Shaping a nanobody against a plasmid stabilization protein

The surface this nanobody covers runs from an aromatic patch and its neighboring loop to a pair of strands rich in glutamate and glutamine. It belongs to the target, a plasmid stabilization system protein from Sphaerospermopsis.

Target sequence: MNIAWTPKSLRSFKRLIRKYPNLRPLIEQTLLQLAEDPFYPSLRTHKLKGELANVWSCSIDYNYRILFEFVENTEDQQEAILLLNLGTHDEVY

Starting nanobody: QVQLVESGGGLVQPGRSLRLSCAASGYGFSALGSAWYRQAPGKQRELVASIRRSGRTNYADSVKGRFTISRDNGKNTVYLQMNSLKPEDTAVYYCNVGGKVYWGQGTQVTVSS

Here is the predicted structure of the unmutated complex.
């Protein structure tokens, strides 16, 4: 699947890698796995409940999460993952 | 993890009907679009029909009016009803979920006199 960024998710990514440069390869590896198989077991992908309906979460590591949604282009049948936010559990929930 | 199992293929005479089923397991079936592809010997895999999570369908020109894709989210199953089968419909039919991410192993459909 293609990975698409929102302005918020891009800002969060830039903030995280500036503050924690060693997190960059973990985030990039997680995004590659998410694009290849979004339900790969180590991602621990799950749907959020309540007001965050249609929002999904996966793990970068024990502390860091990616929030995203699945989107479809109705014209060309392309499916994509739209990144909504990245951060610690408390930062993204 | 999404796992897909196709069934319902077989040998049939021209003009007959078959119904293919694809049973999905795991998370995320209803969050993703579904499709049927087919591959004849020596040819590239081609899209036959697709159904979006909204229910909107799309068909290859060669099957319009003969084939119908549908899904039952309660059973995690996508179907392909194939009517008025022709010899050129002979192929391995593959279930697909998630825009080419998840694939079944395929079911053979053979249309021959």
């Amino acid at each position: 699947m293609n990975i698409a960024w929102t302005p918020k998710s891009l800002r969060s990514f830039k903030r995280l890698i500036r503050k924690y440069p060693n997190l960059r390869p973990l985030i990039e590896q997680t995004l590659l796995q998410l694009a290849e198989d979004p339900f790969y077991p180590s991602l621990r992908t799950h749907k959020l409940k309540g007001e965050l309906a249609n929002v999904w979460s996966c793990s970068i590591d024990y502390n860091y999460r990616i929030l995203f949604e699945f989107v479809e282009n109705t014209e060309d049948q392309q499916e994509a993952i739209l990144l909504l936010n990245l951060g610690t559990h408390d930062e993204v929930y | 993890q999404v796992q897909l199992v196709e069934s319902g293929g077989g040998l049939v005479q021209p003009g007959r009907s078959l119904r293919l089923s694809c049973a999905a397991s795991g998370y995320g079936f209803s969050a993703l679009g579904s499709a049927w592809y087919r591959q004849a010997p020596g040819k590239q895999r081609e899209l036959v029909a697709s159904i979006r999570r909204s229910g909107r369908t799309n068909y290859a020109d060669s099957v319009k009016g003969r084939f119908t894709i549908s899904r039952d989210n309660g059973k995690n199953t996508v179907y392909l009803q194939m009517n008025s089968l022709k010899p050129e419909d002979t192929a391995v039919y593959y279930c697909n979920v998630g825009g080419k991410v998840y694939w079944g192993q395929g079911t053979q459909v053979t249309v021959s006199s």

Numbering is sequential along each chain and follows no antibody scheme. At the start, the binder's CDR1 loop rests against target F39, W56 and F70, CDR2 meets target E72, T74 and Q77, and CDR3 reaches target M1 and D37. All structures and binding outcomes here are computed, not measured.

Q: Which is predicted to bind more strongly, L32I/S50A/R52K/G98H or the starting design?

A: The starting design. There, binder L32 lies against target F39 and F70, and binder S50 hydrogen-bonds to target Q77, which an alanine side chain cannot do. The variant has no reliable pose, so the cause remains open.

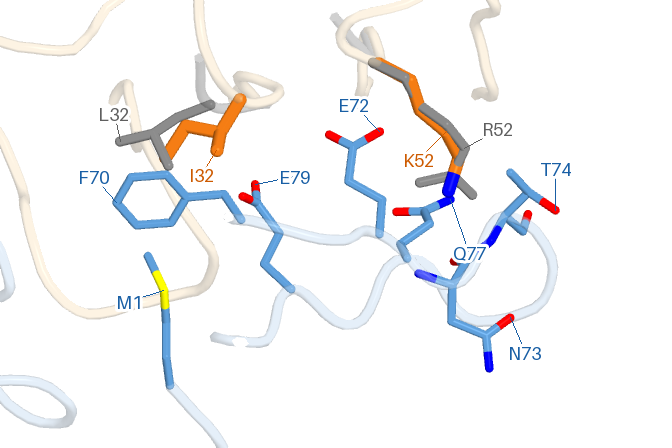
R52K and L32I overlaid on the earlier pose near target F70, E72 and T74, with old side chains gray, new ones orange and target residues blue. In every panel, a dashed line is a polar contact in that particular model; the text follows the consensus of the predictions, so the two can differ.

Q: Does L32W/G33D/R53Q/Y102F outperform the running best?

A: No, its predicted binding is far weaker, and it cannot be placed with confidence. The backbone of binder G33 bonds to target E79, so an aspartate there may bring like charges together, though any of the swaps could contribute.

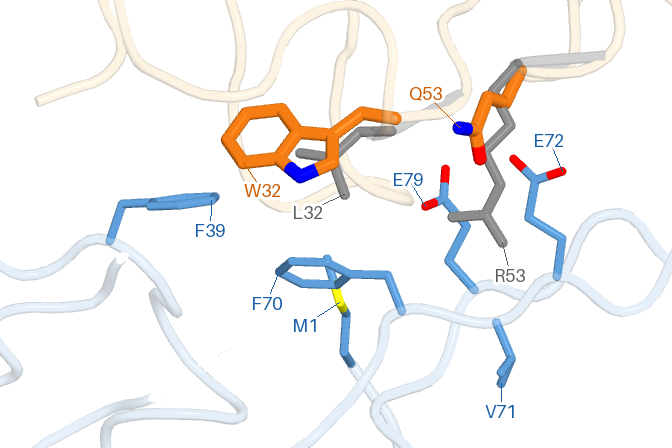
L32W and R53Q overlaid on the earlier pose near target F39, F70 and E72.

Q: Does R56S reduce affinity?

A: No, predicted affinity is about the same, and the swap is set aside. In CDR2, R56 only grazes target T74 and serine makes no lasting contact, so there seems little to lose.

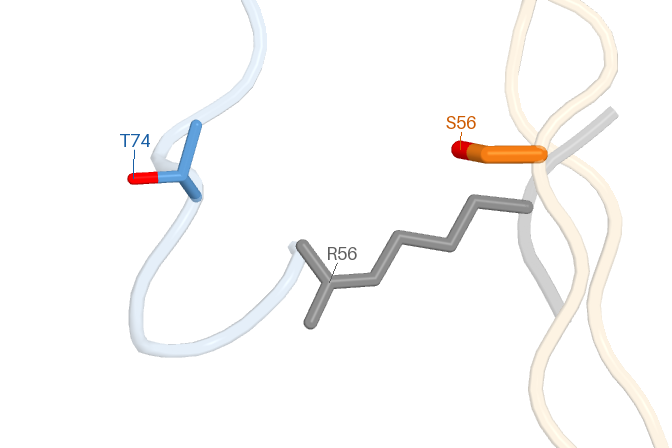
R56S beside target T74.

Q: Would R52L/R56S be a gain or a loss?

A: A large predicted gain, making this the running best. Binder L52 gives up arginine's bond to the target T74 backbone but lies against target E72, T74 and Q77. Binder S56 now hydrogen-bonds to target Q77, and binder S54 to target E72. Since R56S alone changes little, leucine probably lets CDR2 settle closer, perhaps with serine's help.

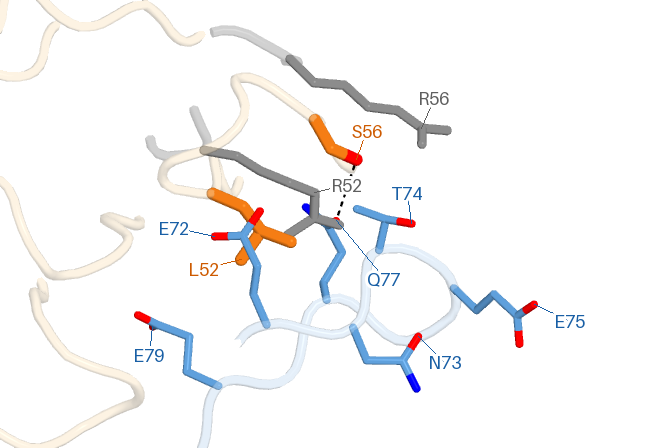
R52L and R56S with target E72, T74 and Q77.

Q: How does S54K stack up against the running best?

A: Roughly level in predicted binding, so it is not kept. This CDR2 position retains its backbone bond to target E72, while lysine trades serine's side-chain bond for packing, apparently an even exchange.

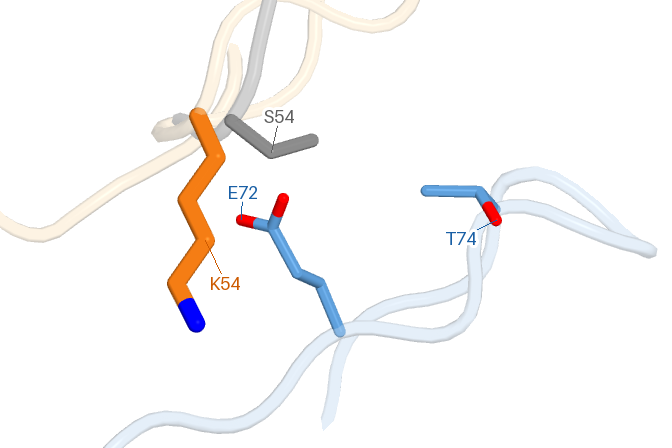
S54K near target E72 and T74.

Q: What happens to binding with G28D/L32R/G99N/Y102S?

A: It is predicted to fall sharply, leaving no dependable pose. Binder R32 would put a charge where leucine meets target F70, and binder S102 lacks the ring that covers target D37 and F39. Either could hurt, but neither is isolated.

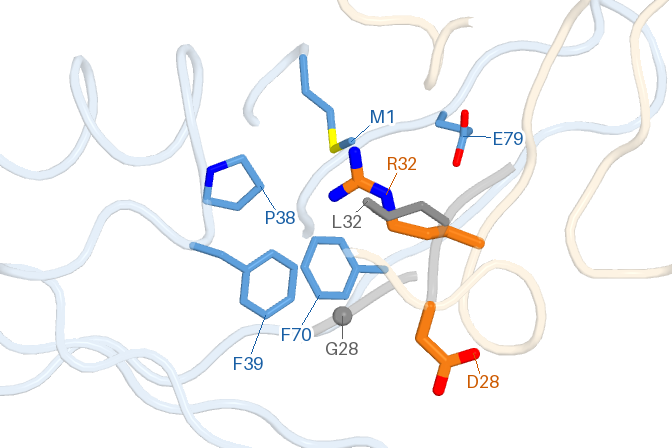
L32R and G28D overlaid on the earlier pose near target F39 and F70.

Q: Which ranks higher, Y27W/L32Y/S56A/Y102H or the running best?

A: The running best, by a wide predicted margin. The variant's placement is uncertain. Larger CDR1 rings may crowd the aromatic patch, while binder positions 56 and 102 lose hydroxyls suited to bonding with target Q77 and D37.

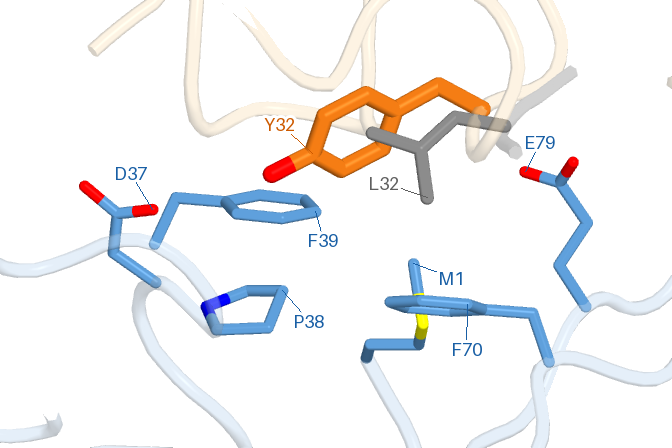
L32Y near target M1, F39 and F70.

Q: Is it fair to say that Y102F outperforms the running best?

A: No, it is predicted to bind far more weakly. In CDR3, Y102 hydrogen-bonds to target D37 and the target F39 backbone. Phenylalanine still touches D37 but makes neither bond, and binder S56 loses its backbone bond to target Q77. Only a hydroxyl is removed, which suggests that it anchors the interface.

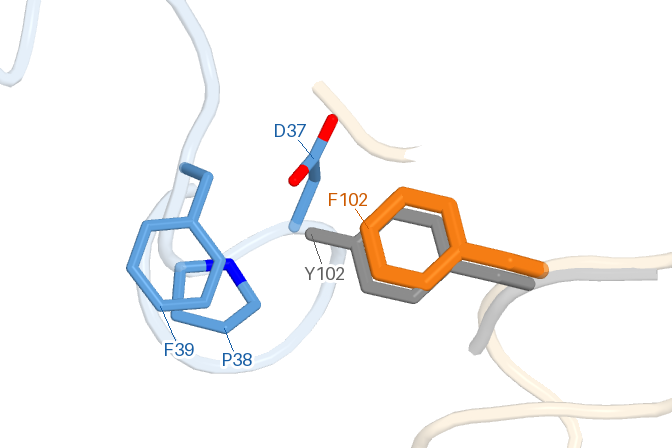
Y102F with target D37, P38 and F39.

Q: Does G33S/L52R lower affinity?

A: Yes, predicted affinity drops. Binder S33 adds a bond to target E79, and binder R52 regains its bond to the target T74 backbone, but binder S54 loses its bonds to target E72. This fits the idea that arginine at 52 keeps CDR2 from settling.

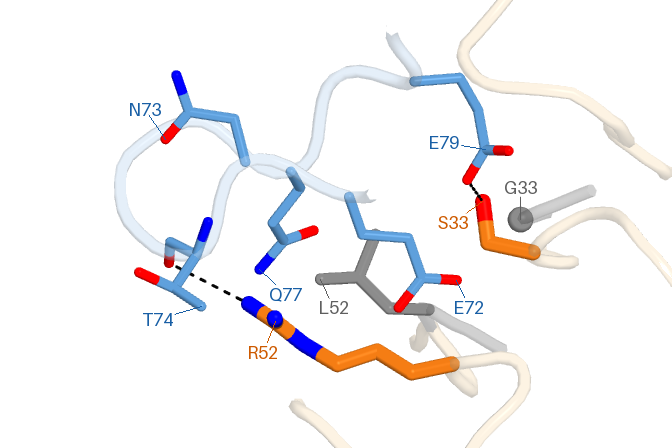
L52R and G33S with target E72, T74 and E79.

Q: Would G99S help or hurt binding?

A: It is predicted to help, and joins the running best. This CDR3 glycine reaches target E79 through its backbone, whereas serine uses its side chain. A small hydroxyl donor plausibly suits the carboxylate.

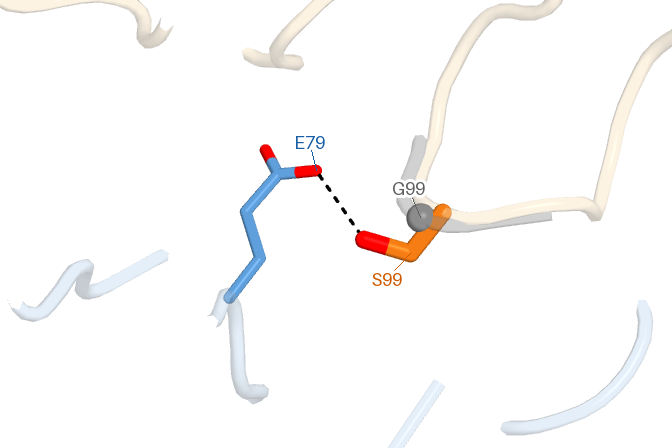
G99S beside target E79.

Q: How does R53K compare with the running best?

A: About even in the predictions, so arginine stays. Both CDR2 residues are positive, and both bond to the target F70 backbone and to target E72. Lysine's extra packing against E72 brings no clear benefit.

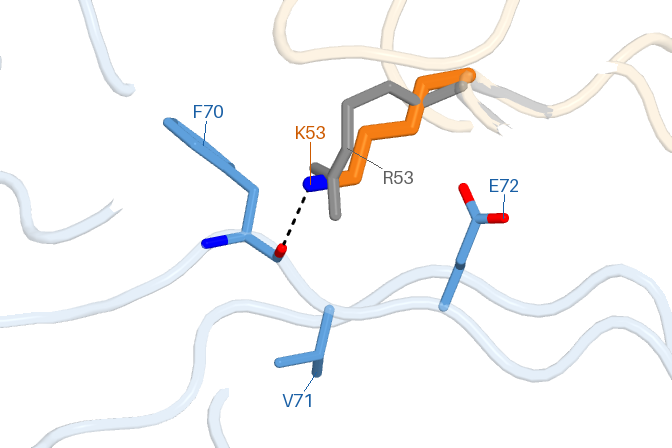
R53K with target F70, V71 and E72.

Q: What does Y27L/R53K/S54K/N58Q do to binding?

A: Predicted binding rises, and all four swaps carry forward. Binder L27 stays against target F39 but gives up target W56 and a bond to the target K47 backbone. Both lysines lie along the acidic target E72, and binder Q58 touches target Q77 as asparagine does. Elsewhere, binder S50 gains a backbone bond to Q77, while target F39 gains contact with binder Y102 and loses binder Q1 and L32. Each lysine swap is neutral alone in earlier rounds, so the gain may come from the other swaps or the combination.

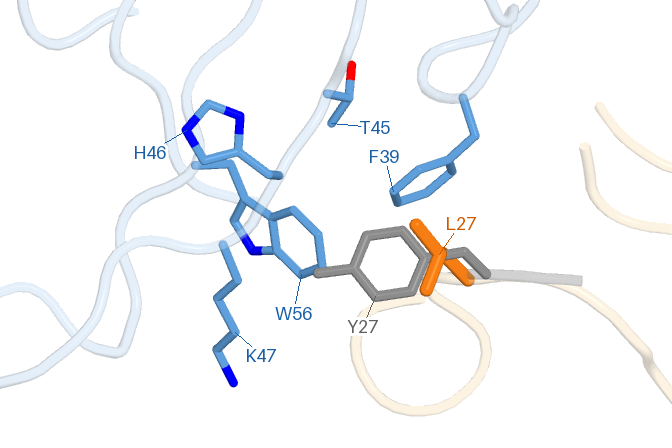
Y27L near target F39, K47 and W56.

Q: Which binds more strongly in the predictions, G28S/K54H or the running best?

A: The running best, by far, and the variant finds no trustworthy pose. Binder G28 skims target F39 and W56 and may allow a turn that serine resists, while histidine may fit target E72 less well than lysine. The contacts do not explain so large a loss.

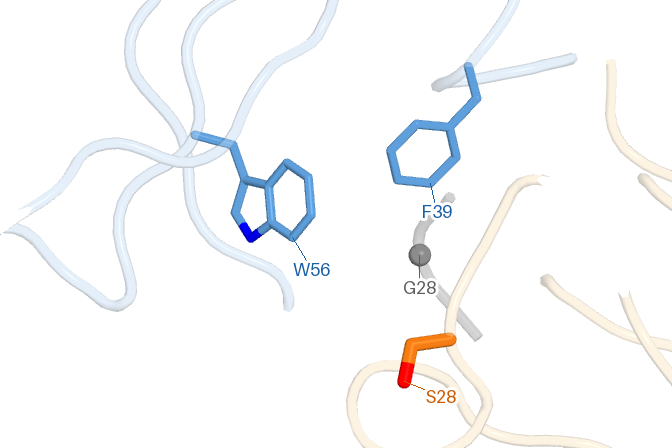
G28S overlaid on the earlier pose near target F39 and W56.

Q: Does S50G/Y102R beat the running best?

A: No, its computed binding is much weaker and its pose uncertain. Glycine removes the CDR2 hydroxyl that bonds to target Q77. Arginine might seem a natural partner for target D37, but probably cannot reproduce tyrosine's fit along that loop.

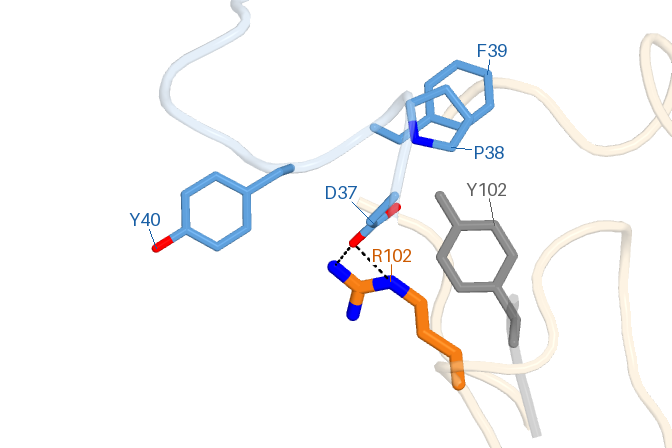
Y102R near target D37, P38 and F39.

Q: Does G33K/V101M reduce affinity?

A: Yes, modelled affinity falls despite new contacts. Binder K33 reaches the target Q77 backbone, and binder M101 rests on target M1 and P38, which valine only brushes. However, binder L32, S50 and K54 each lose a contact, suggesting that the added bulk shifts the interface.

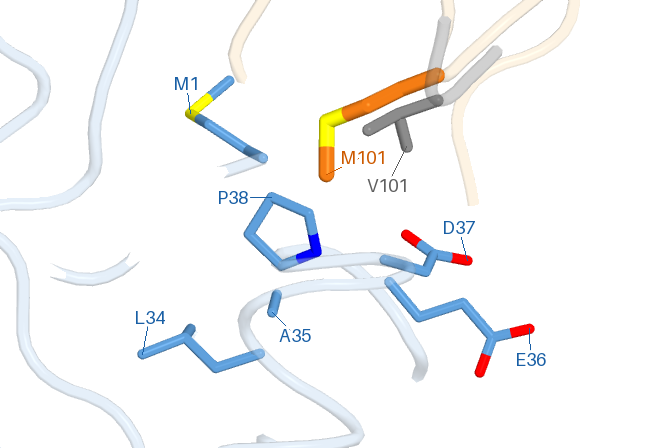
V101M near target M1 and P38.

Q: Is L52M a gain or a loss?

A: A predicted loss. Methionine keeps contact with target E72 and Q77 but not T74, and binder S50 stops bonding to Q77. Leucine's branched shape seems to matter, beyond simply being nonpolar.

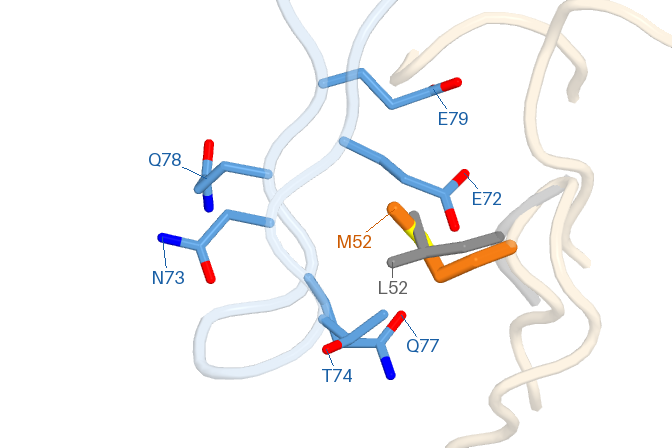
L52M with target E72, T74 and Q77.

Q: Where does G28S/A31V/L32M/L52V stand against the running best?

A: Far behind in predicted binding, with no reliable placement. Valine may crowd the spot where binder A31 meets target W56 and F70, yet be too short to replace binder L52. The swaps' effects cannot be separated.

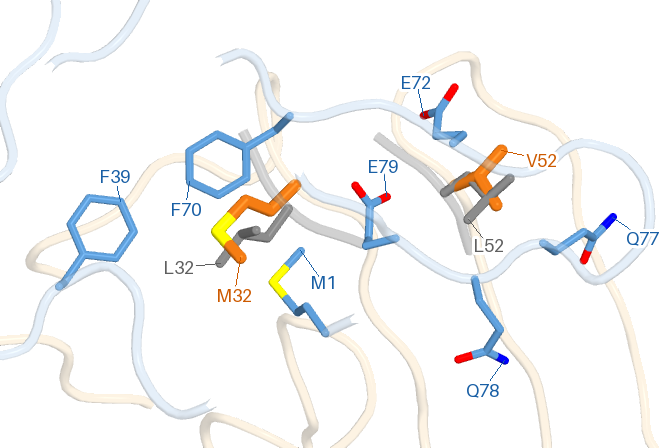
L32M and L52V near target F70, E72 and Q77.

Q: What happens to binding with S56D/S99G?

A: It is expected to drop steeply. Binder D56 loses serine's bonds to target Q77 and brings negative charge toward an acidic surface. Binder G99 keeps only the backbone bond to target E79, undoing an earlier gain. Both probably contribute.

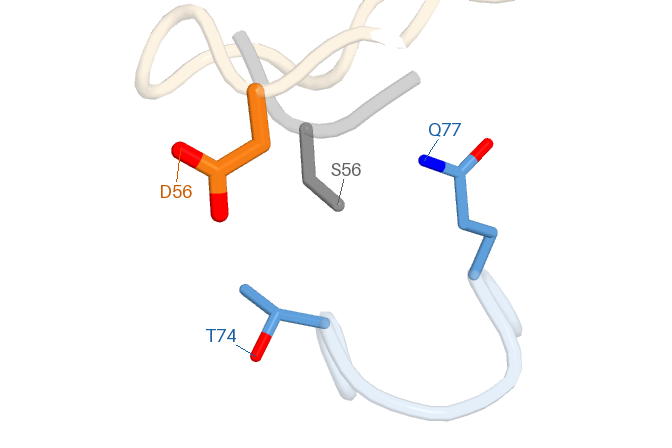
S56D with target T74 and Q77.

The best design overall carries Y27L/R52L/R53K/S54K/R56S/N58Q/G99S. It has a confidently modelled interface and is predicted to bind far better than the start.

Final nanobody: QVQLVESGGGLVQPGRSLRLSCAASGLGFSALGSAWYRQAPGKQRELVASILKKGSTQYADSVKGRFTISRDNGKNTVYLQMNSLKPEDTAVYYCNVGSKVYWGQGTQVTVSS

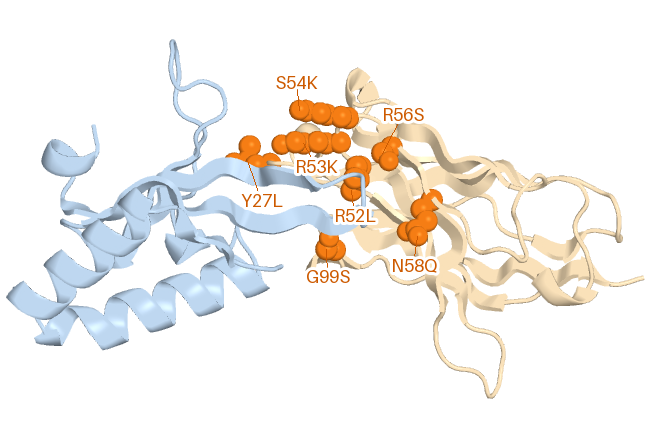
The final complex, with the target pale blue, the binder pale orange and side chains that differ from the start as orange spheres.

Against this target, the predictions favor tyrosine at binder 102 for target D37 and F39, leucine at binder 52 against target E72, T74 and Q77, and serine at binder 99 for target E79. Serines at binder 50 and 56 supply hydrogen bonds to target Q77, and lysines at binder 53 and 54 are accepted beside target E72 without helping alone. In CDR1, they favor keeping G28 and G33, with nonpolar A31 and L32 on the aromatic patch, although that evidence comes only from combined swaps. They disfavor removing the binder's Y102 hydroxyl and placing arginine or methionine at 52. Less certainly, they also disfavor acidic side chains facing the acidic strands, and bulk that adds a contact at the expense of established ones.